The target is bis(5'-nucleosyl)-tetraphosphatase [asymmetrical] from Candidatus Sungbacteria.

Target sequence: MTAHIERSAGAVVFCGSGRSRRYLLLHHARKGPAPKEYWSFPKGHIEKGETSEDAARREIAEESGLWDVKIIPGFRAGERYIYTWRGKKTLKFVVWFVARTREKKITLSREHIGGVWLPYADAYKKVFYPGTKRILKKADTFLNRIAKSKTRR

Starting minibinder sequence: DSEEAEEFIKELKEGVANGMSVEEVKKAIKKYLKRSGREKFLDLLDEVASDDPMTPADLILFLAFIMSDQ

Folding the sequences together gives this model.
């Protein structure tokens, strides 16, 4: 079996502010020997010639129909891990952004069977993987921090 | 061979602890791949190393990954 490297970009997409802040979760339908349905954020492979920000915007649009999002400066989180599936070992690199939308209407791709907007605590409980929970926590902490720096405005 | 890779990885980890940059680690890995007959990984190294964020530890993980698959 030969080594395989995957490079992906995604974003924690949110709407609203303060107590009204909600995070987008997408429900992935899976086929094959790892059939777990799970909730996560929009993410996909970085295509040749794309920046990671462009890939994140494209994946948000493709998976959720949200074409007009704003990536919030100052947040980039890396995730690296190795997994094996059907005898193929993969090293995966993911870069995560945080993106704001004012549009709540979601149009799902065929690979997703649901979409929901949840406040932090509910979103945290709903995401399946520990790595996804860590990214959500980092994003929420970041957004709370920049909100505090703007309370005088 | 496997022992040489482990020793090189230990040297890289020590160098990172002493302040090696991601660019310095990339160059060291590139040299190692050339002298160890693994030039087929040079393009992949360049692709991976262009990722942002990227840390010296991420590049060491890359090296450990490709060496473990031998």

All structures and outcomes described here are computed predictions, and none has been measured in an experiment.

## Candidate 1: S50W, D52Q, S68Y

In the starting binder, loop residue D52 forms a salt bridge and a backbone hydrogen bond with target R76, while S50 and S68 only graze target R7 and K89, respectively. The candidate underperforms in silico. It has no reliable placement on the target, so its contacts cannot be read, though losing the charge pair with R76 may contribute.

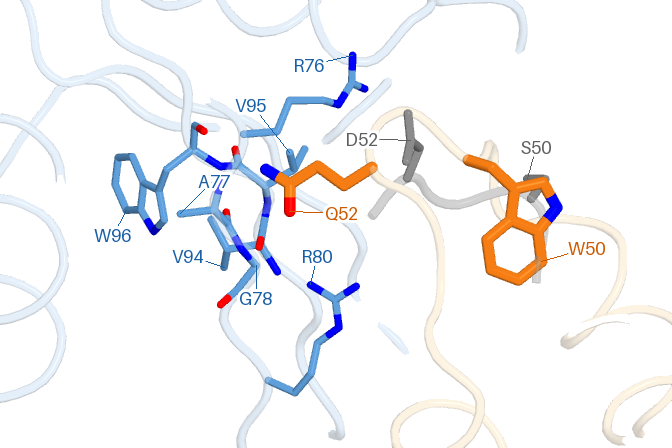
D52Q and S50W overlaid on the parent's pose near target R76, R80 and V95, with old side chains gray, new ones orange and target residues blue. Throughout, dashed lines are the polar contacts of just the one model drawn; the text counts only contacts that most of the models share.

## Candidate 2: L44I, P53R, F65L

Binder L44 rests on target I5, and P53 lies along target R76, A77 and G78. On helix 4, F65 covers a broad target patch of A3, I5, I82, K89, T90 and L91. Mutating all three gives a design that underperforms the parent sequence in silico, with an uncertain pose. Leucine may cover too little of that patch, and an arginine beside target R76 could be repelled.

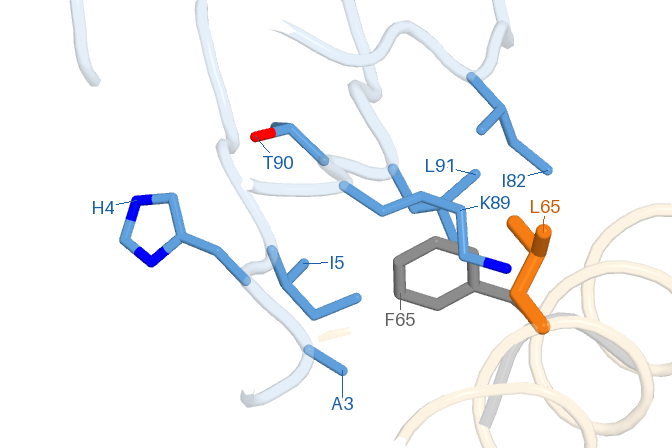
F65L overlaid on the parent's pose, among target A3, I5, I82 and L91.

## Candidate 3: V48R, F65A

V48, on binder helix 3, touches target F93, while F65 occupies the patch around target I82. This pair underperforms in silico, and no dependable complex emerges. Both mutations plausibly cost nonpolar packing, since one puts a charge against an aromatic ring and the other removes a ring altogether.

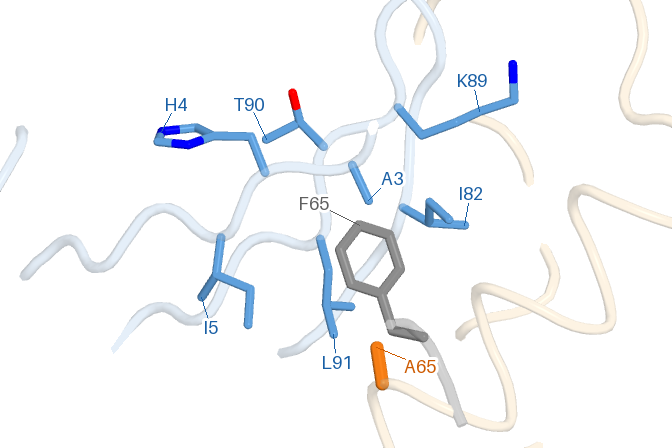
F65A beside target I5, I82, K89 and L91.

## Candidate 4: E47D, F62E

Binder E47 pairs with the charge of target R7, and F62 leans on target I5 and L91. In silico, the candidate underperforms the parent sequence. Its position is unresolved, but burying a carboxylate among aliphatic side chains is usually costly, and the shorter aspartate may reach R7 less easily.

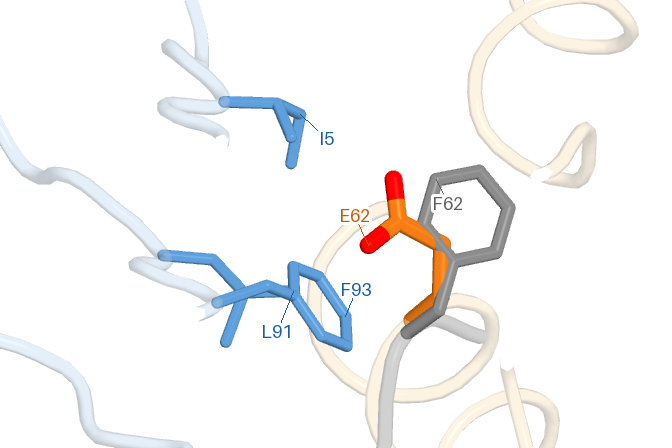
F62E overlaid on the parent's pose, near target I5, L91 and F93.

## Candidate 5: L61Y, F65T

L61 and F65 sit a turn apart on binder helix 4, and both contact target L91. The double mutant underperforms in silico and cannot be placed with confidence. Threonine is probably a poor substitute for a broad ring, although the tyrosine's effect cannot be separated out.

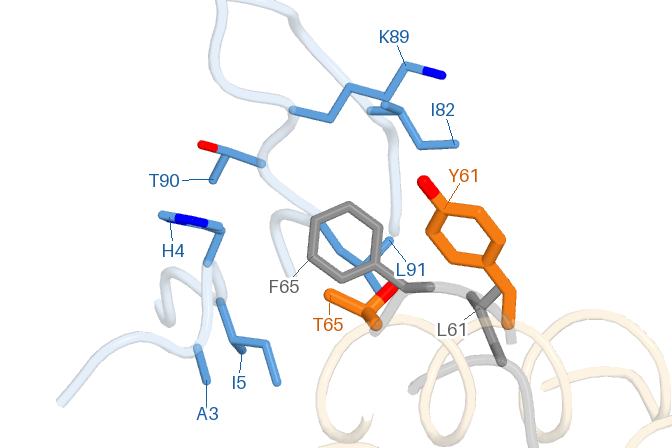
F65T and L61Y with target I5, I82 and L91.

## Candidate 6: E47G, V48A, D51F

On binder helix 3, E47 and D51 each form a salt bridge with target R7, and V48 meets target F93. The result underperforms in silico, leaving the starting design as the parent sequence. No clear pose is predicted, perhaps because R7 loses its acidic partners while glycine weakens the helix.

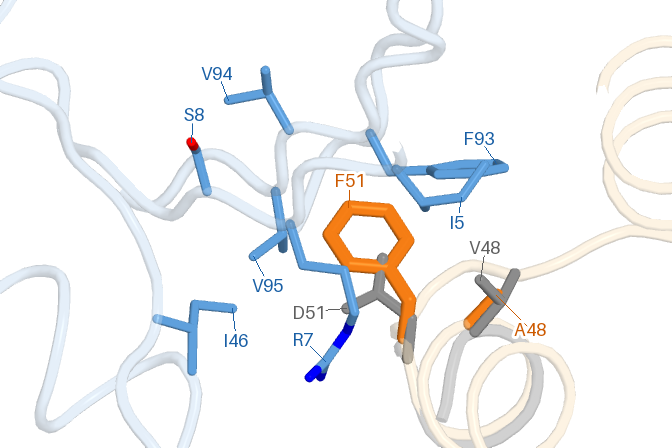
D51F and V48A near target R7, F93 and V95.

## Candidate 7: E47Q, D51E

Of the binder's acidic partners for target R7, E47 becomes neutral and D51 grows by a methylene group. This candidate outperforms the parent sequence in silico, and both mutations are carried forward. E51 keeps the salt bridge and now also lies against R7, while Q47 only brushes it. Binder L61 gains contact with target I82. The longer acid may reach the arginine more comfortably, but neither mutation is tested alone here.

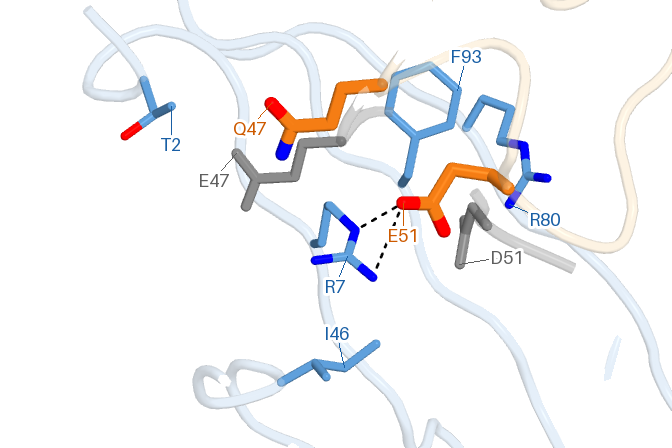
D51E and E47Q around target R7, with I46 and F93.

## Candidate 8: F41Y, P53V, M54F

F41, on binder helix 3, has no steady target contact. In the binder's loop, P53 lies along target R76 to G78 and makes a backbone hydrogen bond to R80, while M54 touches target F93. The candidate outperforms in silico by a wide margin and becomes the parent sequence.

Y41 now hydrogen-bonds to the backbone of target A3. V53 retains the proline's packing without its hydrogen bond, and F54 spreads across target G78, F93 and V95. Binder L44 and V48 pick up contact with target R7, and Q47 hydrogen-bonds to it, although binder D52 lets go of target R76. A ring covering more nonpolar surface and a hydroxyl anchoring helix 3 are both plausible contributors.

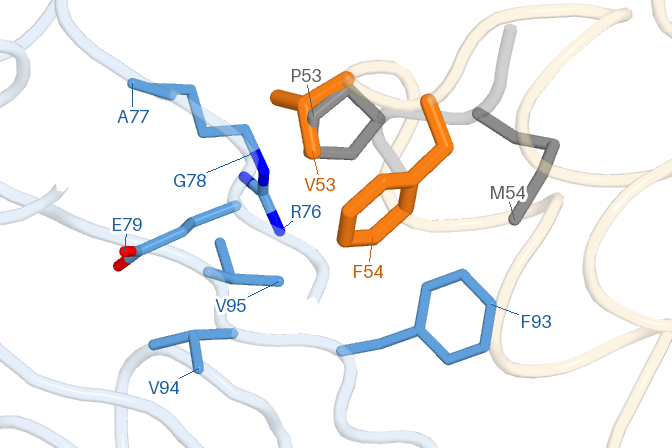
P53V and M54F against target R76, G78, F93 and V95.

## Candidate 9: E7R, R35K, Q47E

Binder E7 and R35, on helices 1 and 2, make no lasting target contact, while Q47 hydrogen-bonds to target R7. The candidate roughly matches the parent sequence in silico and is not kept. E47 restores a salt bridge to target R7, and the other new residues stay out of contact. With binder E51 already paired to that arginine, another charge seems to add little.

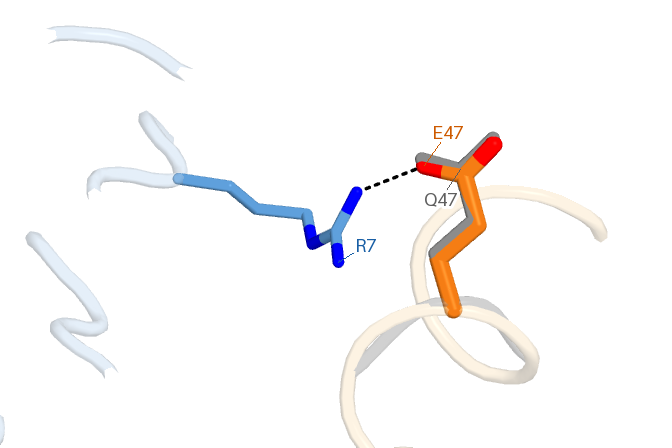
Q47E next to target R7.

## Candidate 10: D58K, F65M

On binder helix 4, D58 forms a salt bridge with target R80, and F65 fills the patch around target I82. The pair underperforms badly in silico, with no trustworthy pose. Lysine would face a like charge, and flexible methionine may not reproduce the ring's flat packing.

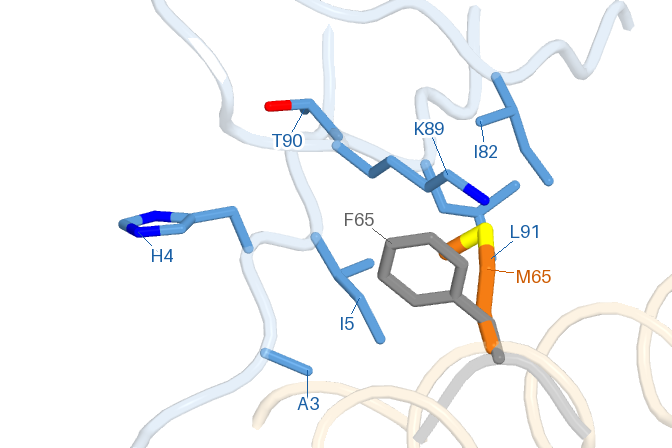
F65M overlaid on the parent's pose, among target I5, I82 and L91.

## Candidate 11: S2E, E51D, V53E

Binder E51 now bridges target R7 and R76, hydrogen-bonds to S52 and touches V95. Binder V53 rests along target R76 to G78, and S2 has no steady contact. In silico, this combination underperforms by a large margin. The complex is too uncertain to interpret, but aspartate may be too short to span both arginines, and glutamate may suit the valine's packing site poorly.

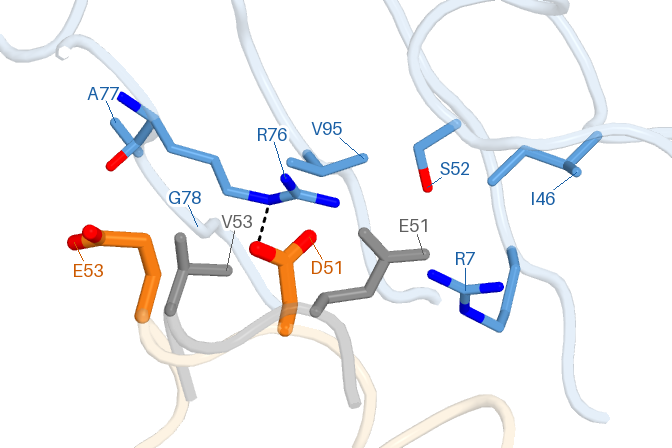
E51D and V53E near target R7, S52, R76 and V95.

## Candidate 12: V53Y, F54V

These mutations move the aromatic ring within the binder's loop, where V53 contacts target R76 to G78 and F54 covers G78, F93 and V95. The candidate greatly underperforms in silico. Y53 reaches target A77, G78 and V95, but V54 makes no steady contact, and binder E51 loses its backbone hydrogen bond to target R76 and its contact with V95. A ring at 53 apparently cannot replace one at 54.

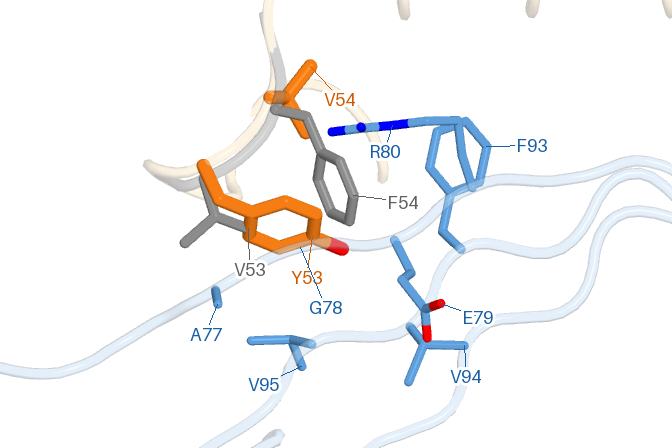
V53Y and F54V with target A77, G78, F93 and V95.

## Candidate 13: Q47D, V48W, E51Q

All three binder positions contact target R7, with V48 also touching F93 and E51 also pairing with R76. The design heavily underperforms the parent sequence in silico and finds no convincing placement. Tryptophan may be too bulky for the valine's space, and glutamine cannot form the salt bridges.

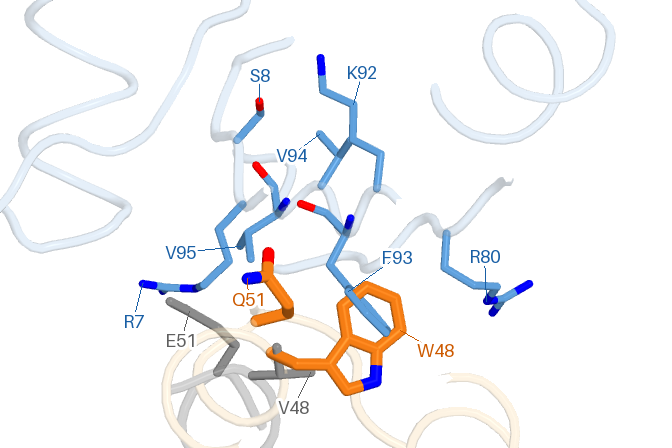
E51Q and V48W overlaid on the parent's pose, near target R7, F93 and V95.

## Candidate 14: L44R, E51F, V53P

Binder L44 sits against target I5 and R7, E51 links target R7 and R76, and V53 lies beside target A77. Here the candidate underperforms sharply in silico, and its pose is undetermined. Adding a positive charge near R7 while removing the acid that balances it is a likely cause.

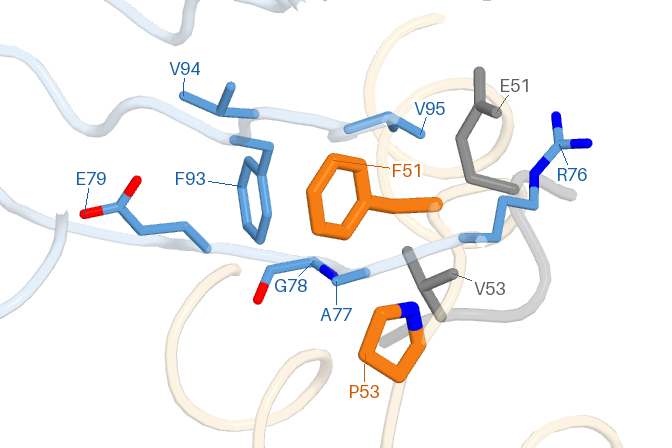
E51F and V53P overlaid on the parent's pose, beside target R76, G78 and V95.

## Candidate 15: E7R, R38L, D69Q

Binder E7 and the loop residue R38 have no steady target contact, while D69, at the end of helix 4, touches target A3. The candidate outperforms in silico, so all three mutations enter the parent sequence. Q69 still touches A3, and binder R7 and L38 remain out of contact. The contacts do not explain this gain.

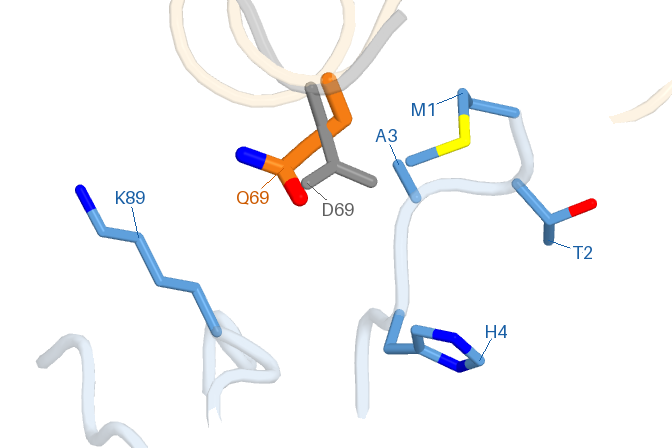
D69Q near target T2, A3 and K89.

## Candidate 16: Q47M, F62L

Binder Q47 hydrogen-bonds to target R7, and F62 now contacts target I5 and F93. Performance in silico is about level with the parent sequence, which stays. M47 lies against R7 without the hydrogen bond, and L62 touches target I5, L91 and F93. Binder V48 and L61 lose contact with target R7 and L91, respectively. The hydrogen bond appears dispensable, and leucine seems an adequate nonpolar filler at 62.

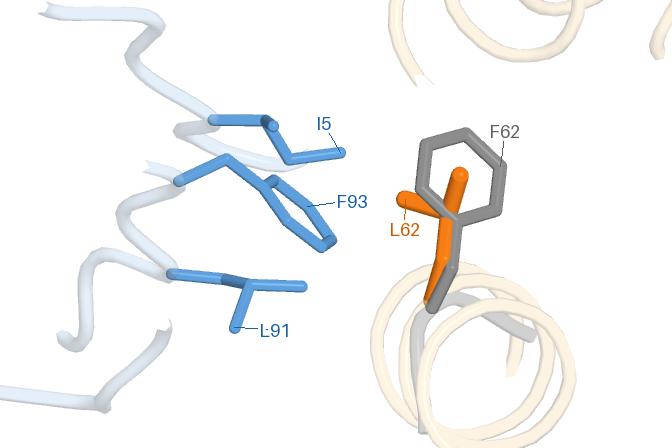
F62L among target I5, L91 and F93.

## Candidate 17: D58S, F65Y

Binder D58 pairs with target R80, and F65 occupies the patch around target I82. This candidate underperforms in silico. S58 hydrogen-bonds to R80, while Y65 keeps the ring's contacts and adds hydrogen bonds to the backbone of target H4 and K89. Target R76 gains a salt bridge with binder D52 but loses its backbone hydrogen bond with E51. The new bonds may not repay the lost charge pair at 58 or the cost of burying a hydroxyl.

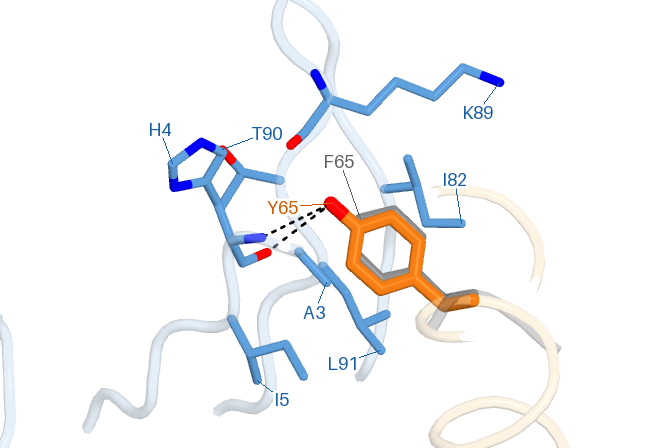
F65Y with target H4, I5, I82 and K89.

## Candidate 18: E51L, D58W, L61Y

Binder E51 and D58 supply the salt bridges to target R7, R76 and R80, and L61 touches target R80 and L91. The triple mutant underperforms severely in silico. L51 and W58 both reach target F93, and Y61 adds I82, but the salt bridges vanish and binder F54 slips off target G78 and V95. Extra hydrophobic bulk probably cannot compensate for unpaired arginines and disturbed loop packing.

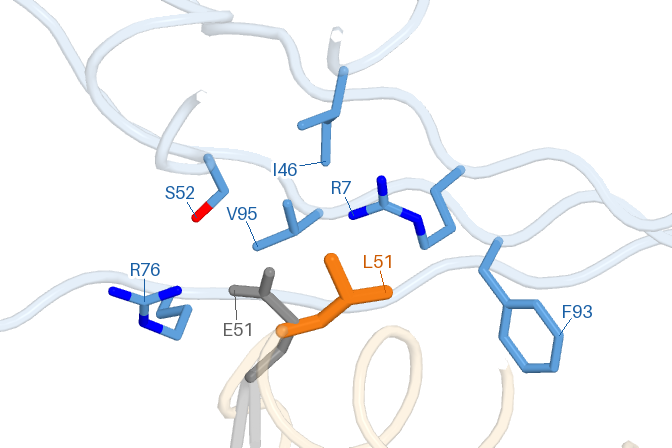
E51L near target R7, S52, R76 and F93.

## Candidate 19: L44V, V53L, F62L

Binder L44 contacts target I5 and R7, V53 follows target R76 to G78, and F62 meets target I5 and F93. The candidate performs on a par with the parent sequence in silico and is not adopted. Each position keeps its partners, with L53 adding target V95 and L62 adding L91, which binder L61 releases. These sites seem to tolerate modest nonpolar substitutions.

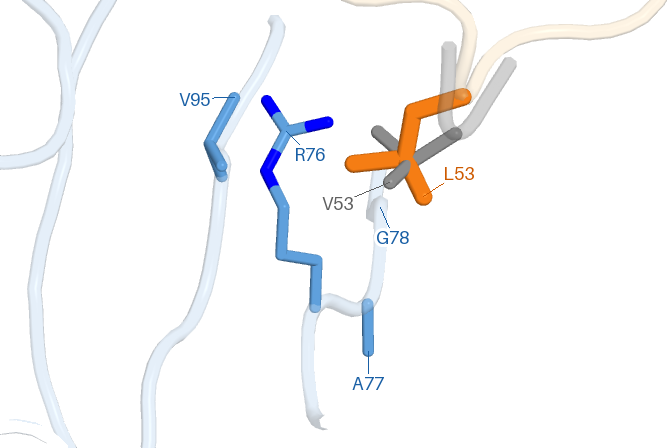
V53L along target R76, A77, G78 and V95.

## The resulting design

The best design overall is candidate 15, which far outperforms the starting sequence in silico. It carries E7R, R38L, F41Y, E47Q, D51E, P53V, M54F and D69Q.

Final sequence: DSEEAERFIKELKEGVANGMSVEEVKKAIKKYLKRSGLEKYLDLLDQVASEDVFTPADLILFLAFIMSQQ

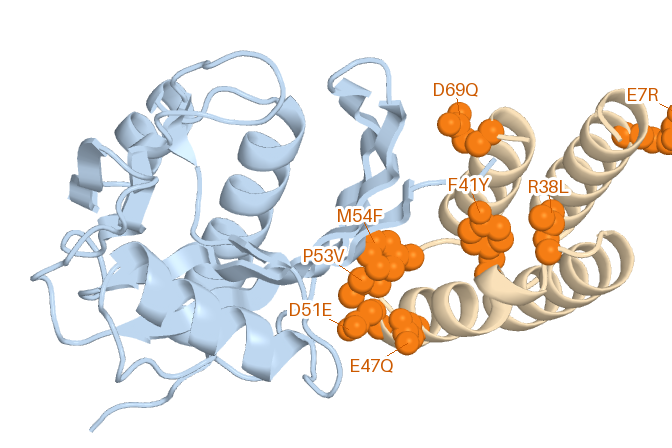
The final complex, with the target pale blue, the binder pale orange and side chains that differ from the start as orange spheres.

## What this target wants

The predictions favor nonpolar packing on the target's strands, together with acids that meet its arginines. Because mutations come in groups, each positional preference is an inference. Phenylalanine is favored at binder position 54, over target G78, F93 and V95, and at 65, among target I5, I82 and L91. Glutamate at 51 suits target R7 and R76, and aspartate at 58 suits R80.

Around these, the predictions favor moderate nonpolar side chains at binder positions 44, 48, 53 and 61, phenylalanine or leucine at 62, and a tyrosine at 41 that reaches the backbone of target A3. Position 47 accepts glutamine, glutamate or methionine. They disfavor designs that put charges at the nonpolar sites, remove the acids at 51 or 58, crowd position 48, or give up the rings at 54 or 65.